Scientist: The target is a Pcc1-like subunit of the KEOPS complex from a Thermoprotei archaeon, possibly a single domain. The site spans its N-terminal strand, neighbouring strands and adjacent helices, and the binder is an antibody Fv.

Target: MHKVELAIEIPERKLLKSLYQSLQAECKAPVDRSGRNIVTVRIVNKNLLISITSKNISNLRAVTNTYLYLIYAALSTLEAVNKY

Starting design: VH: EVQLVESGAEVKKPGASVKVSCKASGYTSTAYYMHWVRQAPGQRLEWMGWILPAGGETKYSQKFQDRVTITRDTSASTAYMELSSLRSEDTAIYYCARSGTLSLPFGYTISLPFLGYWGQGTLVTVSS VL: QSALTQPASVSGSPGQSITISCTGTSSYDEGLALVSWFQQHPGKAPKLMLYDVSKRPSGVSSRFSGSKSGNTASLTISGLQAEDEADYYCSSPGDSNRHVFGGGTKLTVL

Computed backbone of the complex, before any changes:
């Protein structure tokens, strides 16, 4: 099994929780149901911690990139809402 | 502008302990993994462990887990690596290294699994 | 023991291109999809040259490029210069960011 750890600090409590909930929904409904790729998300203090586990390192890279894009998109959407 | 400055060289006897510090500047986040990597003379780089300052979570190499303790002082932006029960083969340069990052919208950053920034190294010599 | 194997040394003349390989020791693609490359001059800390196989950090010359094919990652240095003479290490984040390093390759510029 191959595993990477990512961390992002979000001091704004509501934004942090909203991002967590968005990513948690994706983790619960993974594209790969074989258990080959497992993603967990947790909050520690003001940090969102993402753990990505895969049996295959090429899949690990692909899943990592998917979550980076999801985080990018979710942050863009959530910040736009917070401005209003 | 990220800088990692380590404490000065140390000379130790076998059986002693050493504690190396790594003071970080040029950023304010606690979400960046701080790693310790050593290099004995003429040898490859060898990963020892990491700490995430935001909660103090650590991971250690199996080789070192019984002898290494990594800590931090977030108010001082400093990480520490302590290696106990020193042997002559522990003579090495000890580096701290911080994870690299990717920029996100609105000034956020996310740590990535690569070693982007390195301290200058701390020579620890273990001799009788 | 390291899972990443590099040649002990390579050499080249100024202006040439050279390639340093980094091979996983197993039949599956262990570690190489997220490979990084470091340059280390004598007495200096390692410097990140490439990450994620082929991405260059800001300030790294485009003469440094990376690729991967199967179980082998490659660092290519084009337009070889005297200051490129150094040790080069590949690495992979391993399990839970437990970085694994190759044995290093000494590059000599003749």
């Amino acid at each position: 099994m191959h595993k990477v750890e990512l961390a992002i600090e979000i001091p704004e409590r509501k934004l942090l929780k909203s991002l967590y909930q968005s990513l948690q929904a994706e983790c619960k409904a993974p594209v790969d149901r074989s258990g080959r790729n497992i993603v967990t998300v947790r909050i520690v203090n003001k940090n969102l911690l993402i753990s990505i586990t895969s049996k295959n390192i090429s899949n690990l890279r692909a899943v990592t990139n998917t979550y980076l894009y999801l985080i990018y998109a979710a942050l863009s959407t959530l910040e736009a809402v917070n401005k209003y | 502008e990220v800088q990692l400055v380590e404490s000065g060289a140390e000379v130790k006897k076998p059986g002693a302990s050493v504690k190396v510090s790594c003071k970080a500047s040029g950023y304010t986040s606690t979400a960046y993994y701080m790693h310790w990597v050593r290099q004995a003379p003429g040898q490859r780089l060898e990963w020892m462990g990491w700490i995430l300052p935001a909660g103090g979570e650590t991971k250690y190499s199996q080789k070192f887990q019984d002898r290494v303790t990594i800590t931090r002082d977030t108010s001082a932006s400093t990480a520490y690596m302590e290696l106990s029960s020193l042997r002559s083969e522990d003579t090495a340069i000890y580096y701290c290294a911080r994870s690299g990052t990717l920029s996100l919208p609105f000034g956020y950053t996310i740590s990535l699994p690569f070693l982007g920034y390195w301290g200058q190294g701390t020579l620890v010599t273990v001799s009788s | 023991q390291s899972a990443l194997t590099q040649p002990a040394s390579v050499s080249g003349s100024p202006g040439q291109s050279i390639t340093i390989s980094c091979t996983g020791t197993s039949s599956y693609d262990e570690g190489l999809a997220l490979v990084s490359w470091f340059q280390q001059h004598p007495g200096k800390a390692p410097k990140l040259m490439l990450y994620d196989v082929s991405k260059r950090p800001s300030g790294v010359s485009s003469r440094f490029s990376g690729s991967k094919s199967g179980n082998t990652a490659s660092l290519t240095i084009s337009g070889l210069q005297a200051e490129d003479e150094a040790d080069y290490y590949c690495s992979s984040p391993g399990d839970s960011n437990r970085h694994v390093f190759g044995g290093g390759t000494k590059l000599t510029v003749l």

How should I read the results?

Colleague: All structures and binding outcomes here are computed, and none is measured. Numbering is sequential along each chain; H: marks the heavy chain, L: the light chain, and unprefixed residues are the target's. Each step builds on, and is compared with, the best design so far.

Scientist: What comes of H:L52V, H:P105L and L:N97H together?

Colleague: They are predicted to diminish binding sharply. Originally H:L52 in CDR-H2 rests on L49, H:P105 in CDR-H3 on Y72, and L:N97 in CDR-L3 hydrogen-bonds to the E5 backbone. The variant has no reliable pose, so the loss can't be assigned to any one mutation.

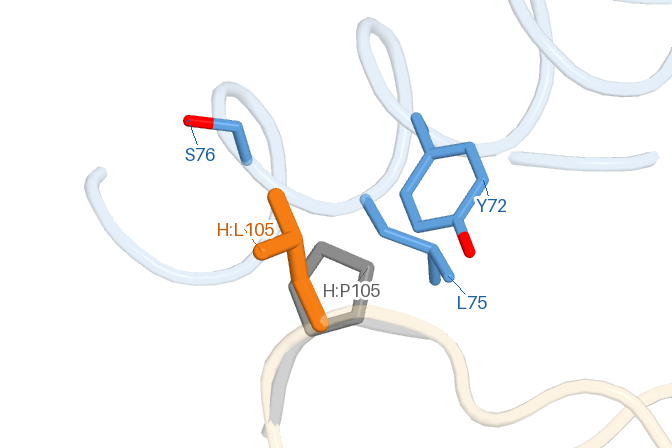
H:P105L near Y72, L75 and S76, with the old side chain gray, the new one orange and target residues blue. Dashes in these pictures mark polar contacts in a single prediction; the discussion ignores those that don't recur across predictions.

Scientist: And H:T30F with L:G94D?

Colleague: That pair is predicted to diminish binding. Position H:30 in CDR-H1 keeps its backbone hydrogen bond to E9, while L:D94 loses glycine's faint contact with K3. Elsewhere, contacts with L6, N45 and L68 drop away, perhaps reflecting a shifted fit.

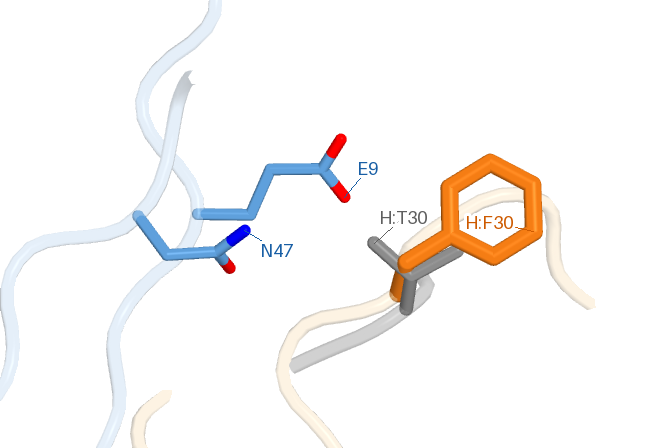
H:T30F beside E9 and N47.

Scientist: What about H:A31L, L:D52E and L:G94D?

Colleague: These too are predicted to diminish binding. H:A31 sits against A7, I8 and E9; leucine meets N47 instead, and H:S29 and H:T30 lose their hydrogen bonds to E9, though H:T28 gains one. The larger residue may displace the loop. In CDR-L2, L:D52's salt bridge to R61 becomes a backbone hydrogen bond, and L:D94 only grazes H2. Any of these could contribute.

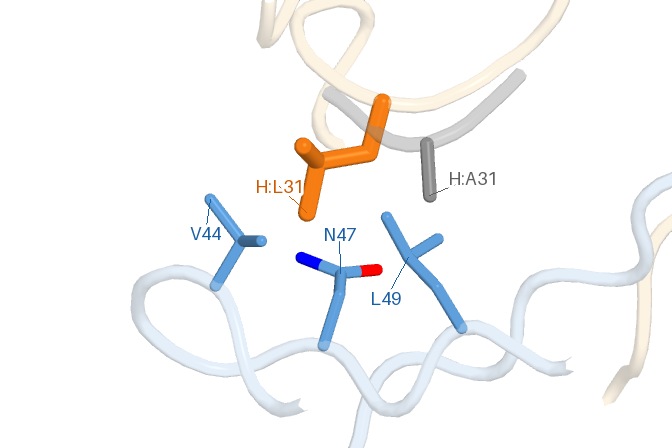
H:A31L near V44, N47 and L49, with the old binder overlaid on the new pose.

Scientist: How does H:P105L fare alone?

Colleague: By itself it is predicted to diminish binding. Leucine keeps the Y72 contact and adds S76, so contacts don't explain the loss; proline's rigid ring may help shape CDR-H3. The first step's steeper fall presumably involves its other mutations.

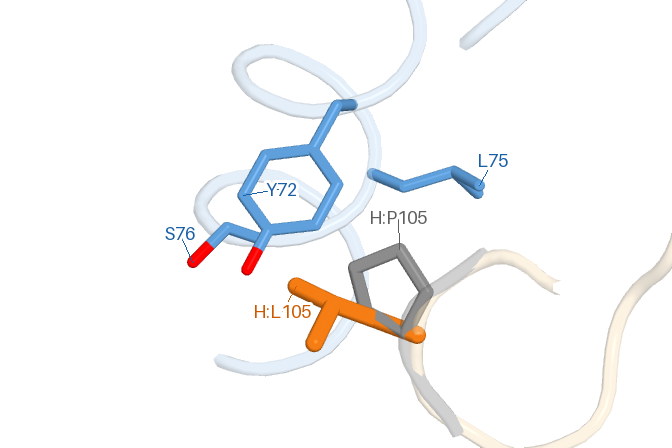
H:P105L alongside Y72, L75 and S76.

Scientist: Suppose we take H:A54T and H:I110N?

Colleague: The combination is predicted to diminish binding greatly. H:A54 in CDR-H2 touches N47 and makes a backbone hydrogen bond to N45, while H:I110 in CDR-H3 nestles among L6, I8 and L68. No dependable pose remains. A polar amide probably suits that hydrophobic patch poorly, though the threonine could also matter.

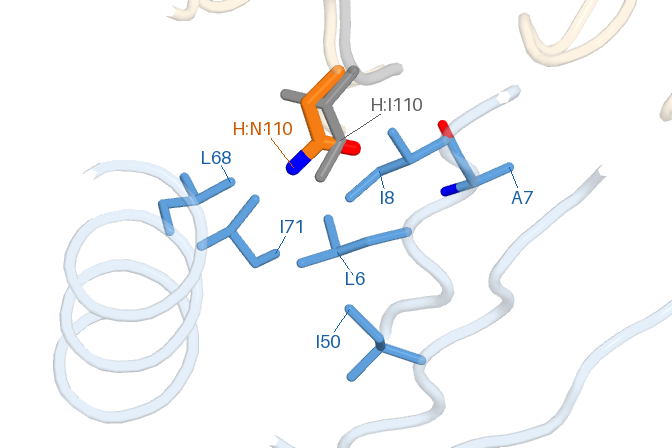
H:I110N among L6, I8, L68 and I71.

Scientist: What does H:L104I do?

Colleague: It is predicted to diminish binding severely. H:L104 in CDR-H3 fits against I8, I71 and L75, whereas the isoleucine variant has no convincing pose. Both residues are hydrophobic and equal in size, so branching nearer the backbone may spoil the fit or the loop's shape.

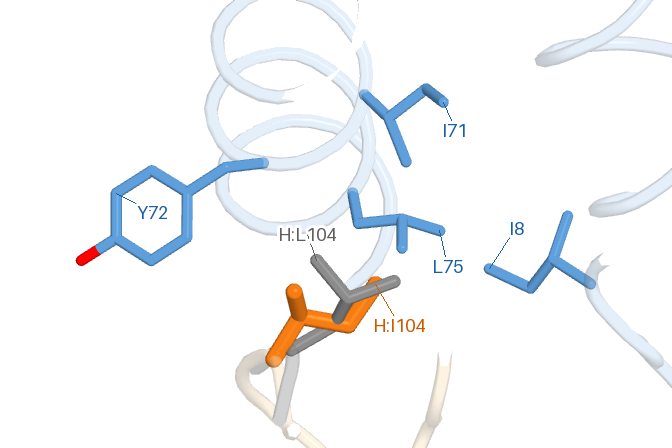
H:L104I with I8, I71, Y72 and L75.

Scientist: And H:Y108L?

Colleague: This one is predicted to boost binding, and becomes the best design so far. The CDR-H3 tyrosine touches I10, E12, L15 and L75 and hydrogen-bonds to E12; leucine keeps just I10 and L75. Meanwhile H:P105 gains L75 and S76, and H:F106 trades S76 for L15. The smaller side chain may let its neighbours settle against the helices.

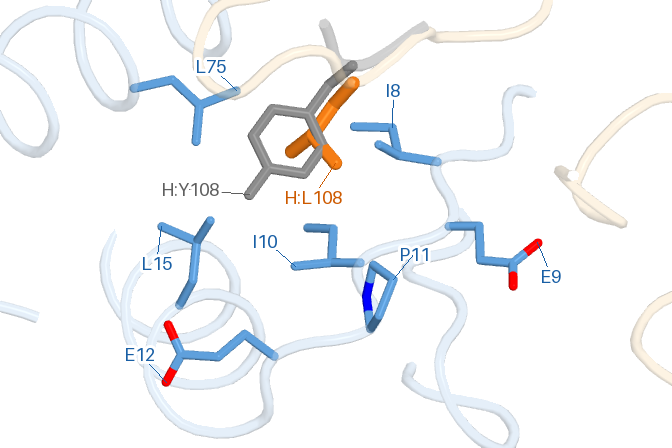
H:Y108L near I10, E12, L15 and L75.

Scientist: How about H:E57Y?

Colleague: Predicted binding is essentially unchanged, so H:E57 stays. This CDR-H2 glutamate forms a salt bridge with R42, while tyrosine lies against V44 and L49. The hydrophobic contact seems to offset the lost charge pair.

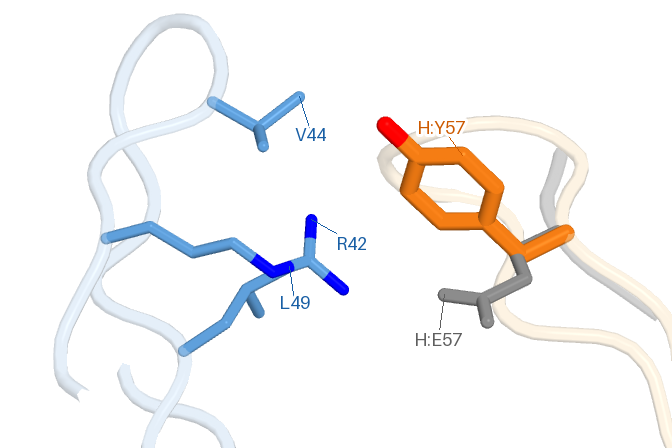
H:E57Y beside R42, V44 and L49.

Scientist: What follows from H:L112N with L:S96N?

Colleague: Together they are predicted to diminish binding drastically. H:L112 in CDR-H3 contacts L68, and L:S96 in CDR-L3 pairs backbone to backbone with K3. Afterwards the pose is too uncertain to interpret, and neither mutation can be singled out.

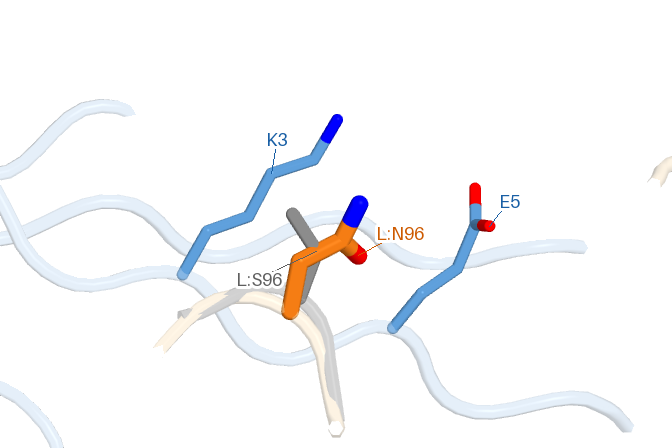
L:S96N next to K3 and E5.

Scientist: Now L:L34Y, L:P93L and L:D95S?

Colleague: The trio is predicted to boost binding and is carried forward. In CDR-L1, tyrosine keeps leucine's contact with R61 and reaches T64. In CDR-L3, L:L93 brushes V4 where proline had no lasting contact, and L:S95 preserves aspartate's hydrogen bond to the K3 backbone. Fuller packing may outweigh a new like-charge approach between H:E57 and E5, but the credit can't be divided.

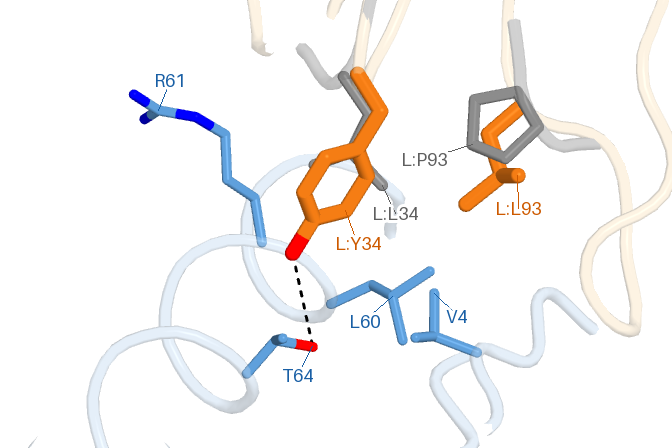
L:L34Y and L:P93L with V4, L60, R61 and T64.

Scientist: Does H:Y33F change anything?

Colleague: It is predicted to leave binding about level, so tyrosine remains. Both rings rest on E5 from CDR-H1, and phenylalanine also touches L6. The hydroxyl appears to contribute little.

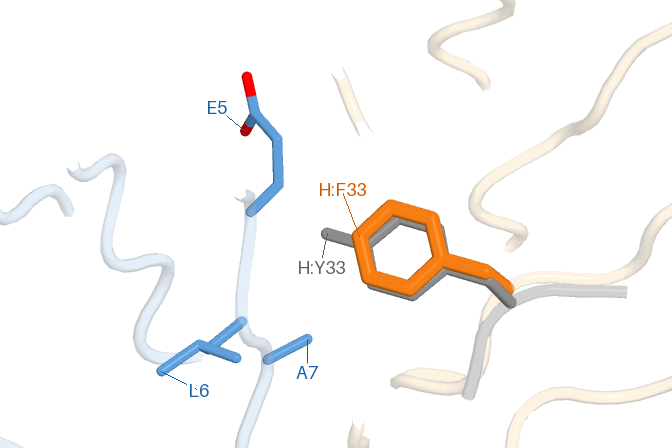
H:Y33F against E5, L6 and A7.

Scientist: What about H:S29Y with H:L52N?

Colleague: That step is predicted to diminish binding steeply. Beforehand, H:S29 in CDR-H1 skims E9 and H:L52 covers L49; afterwards no trustworthy pose emerges. Asparagine may be a poor partner for hydrophobic L49, or the bulky tyrosine may not fit.

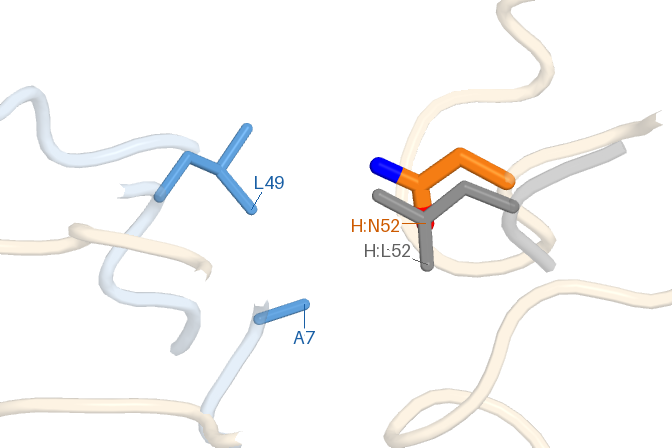
H:L52N near A7 and L49, with the variant overlaid on the earlier design's pose.

Scientist: And H:L52A, H:S103V and L:N97Q?

Colleague: They are predicted to diminish binding. Alanine loses the L49 contact, while H:V103 in CDR-H3 only grazes Y72, as serine does. L:Q97 leans on K3 instead of bonding to the E5 backbone. The L:S95 and L:S96 hydrogen bonds to K3 and the R42 salt bridge also vanish, despite new contacts with V44 and I8. Losing the grip on the strand may be the main cost.

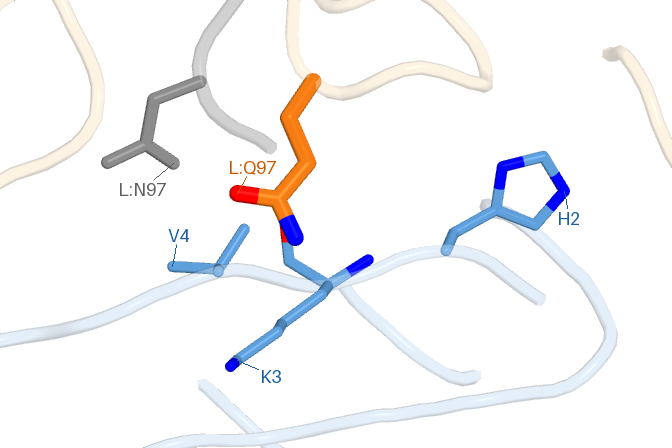
L:N97Q beside target residues H2, K3 and V4, with the old binder overlaid on the new pose.

Scientist: What happens with H:G55S and H:L112Q?

Colleague: The pair is predicted to boost binding, giving a new best design so far. In CDR-H2, serine lightly touches V44 and L49, where glycine had no stable contact. Glutamine replaces leucine's packing on L68 with glancing contacts to L6 and L68. H:Y33 gains L6, and L:Y34 loses T64. These small shifts don't clearly explain the gain, but H:112 evidently can be polar in this setting.

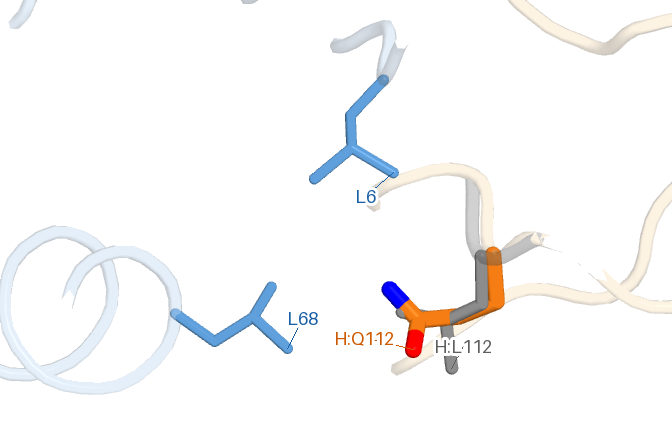
H:L112Q near L6 and L68.

Scientist: How do H:T109V and L:L32M fare?

Colleague: They are predicted to diminish binding. H:T109 in CDR-H3 skims A7, I8 and E9, whereas valine pairs its backbone with E9's. In CDR-L1, methionine loses leucine's light touch on I57. Although L:Y34 gains I57, the contacts of H:Y33 with L6 and L:E30 with N56 disappear, along with the salt bridge from L:D52 to R61. Those losses may outweigh the new hydrogen bond.

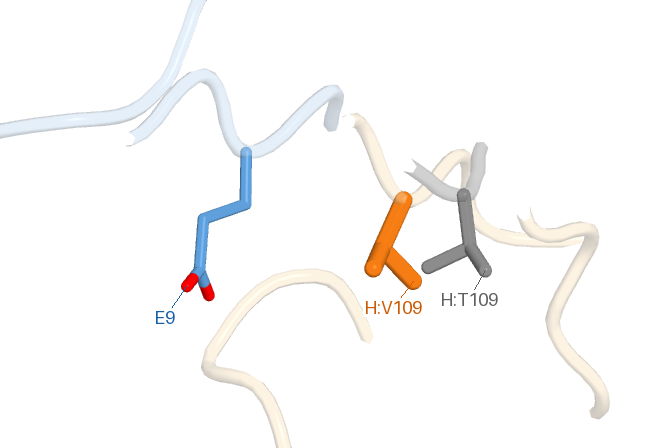
H:T109V next to E9.

Scientist: Which design comes out best overall?

Colleague: The one carrying H:G55S, H:Y108L, H:L112Q, L:L34Y, L:P93L and L:D95S. It is predicted to bind far better than the starting design, with a confidently modelled interface.

Final design: VH: EVQLVESGAEVKKPGASVKVSCKASGYTSTAYYMHWVRQAPGQRLEWMGWILPASGETKYSQKFQDRVTITRDTSASTAYMELSSLRSEDTAIYYCARSGTLSLPFGLTISQPFLGYWGQGTLVTVSS VL: QSALTQPASVSGSPGQSITISCTGTSSYDEGLAYVSWFQQHPGKAPKLMLYDVSKRPSGVSSRFSGSKSGNTASLTISGLQAEDEADYYCSSLGSSNRHVFGGGTKLTVL

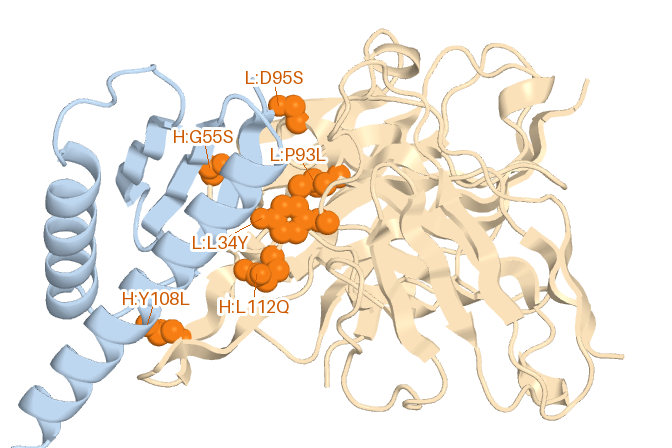
The final complex, with the target pale blue, the binder pale orange and side chains that differ from the start as orange spheres.

Scientist: So what does this target want from a binder?

Colleague: The predictions favor a closely fitted hydrophobic CDR-H3: leucine at H:104 against I8, I71 and L75, proline at H:105 on Y72, and leucine rather than tyrosine at H:108. Beside them, H:F106 covers L15 and L78, and H:I110 meets L6, I8 and L68.

They also favor keeping hydrogen bonds along the N-terminal strand: L:S95 and L:S96 to K3, L:N97 to E5, H:S111 to A7, and H:S29 and H:T30 to E9. Around these, the best design has a small residue at H:31, leucine at H:52 on L49, and L:D52 paired with R61 beside L:Y34. H:33 accepts either aromatic tried, and H:57 accepts glutamate or tyrosine.

The clearest mutations to avoid are H:L104I and H:P105L. Replacing H:L52 or L:N97, enlarging H:A31, making H:I110 polar and introducing L:G94D also look unfavorable, though that evidence comes only from combined mutations.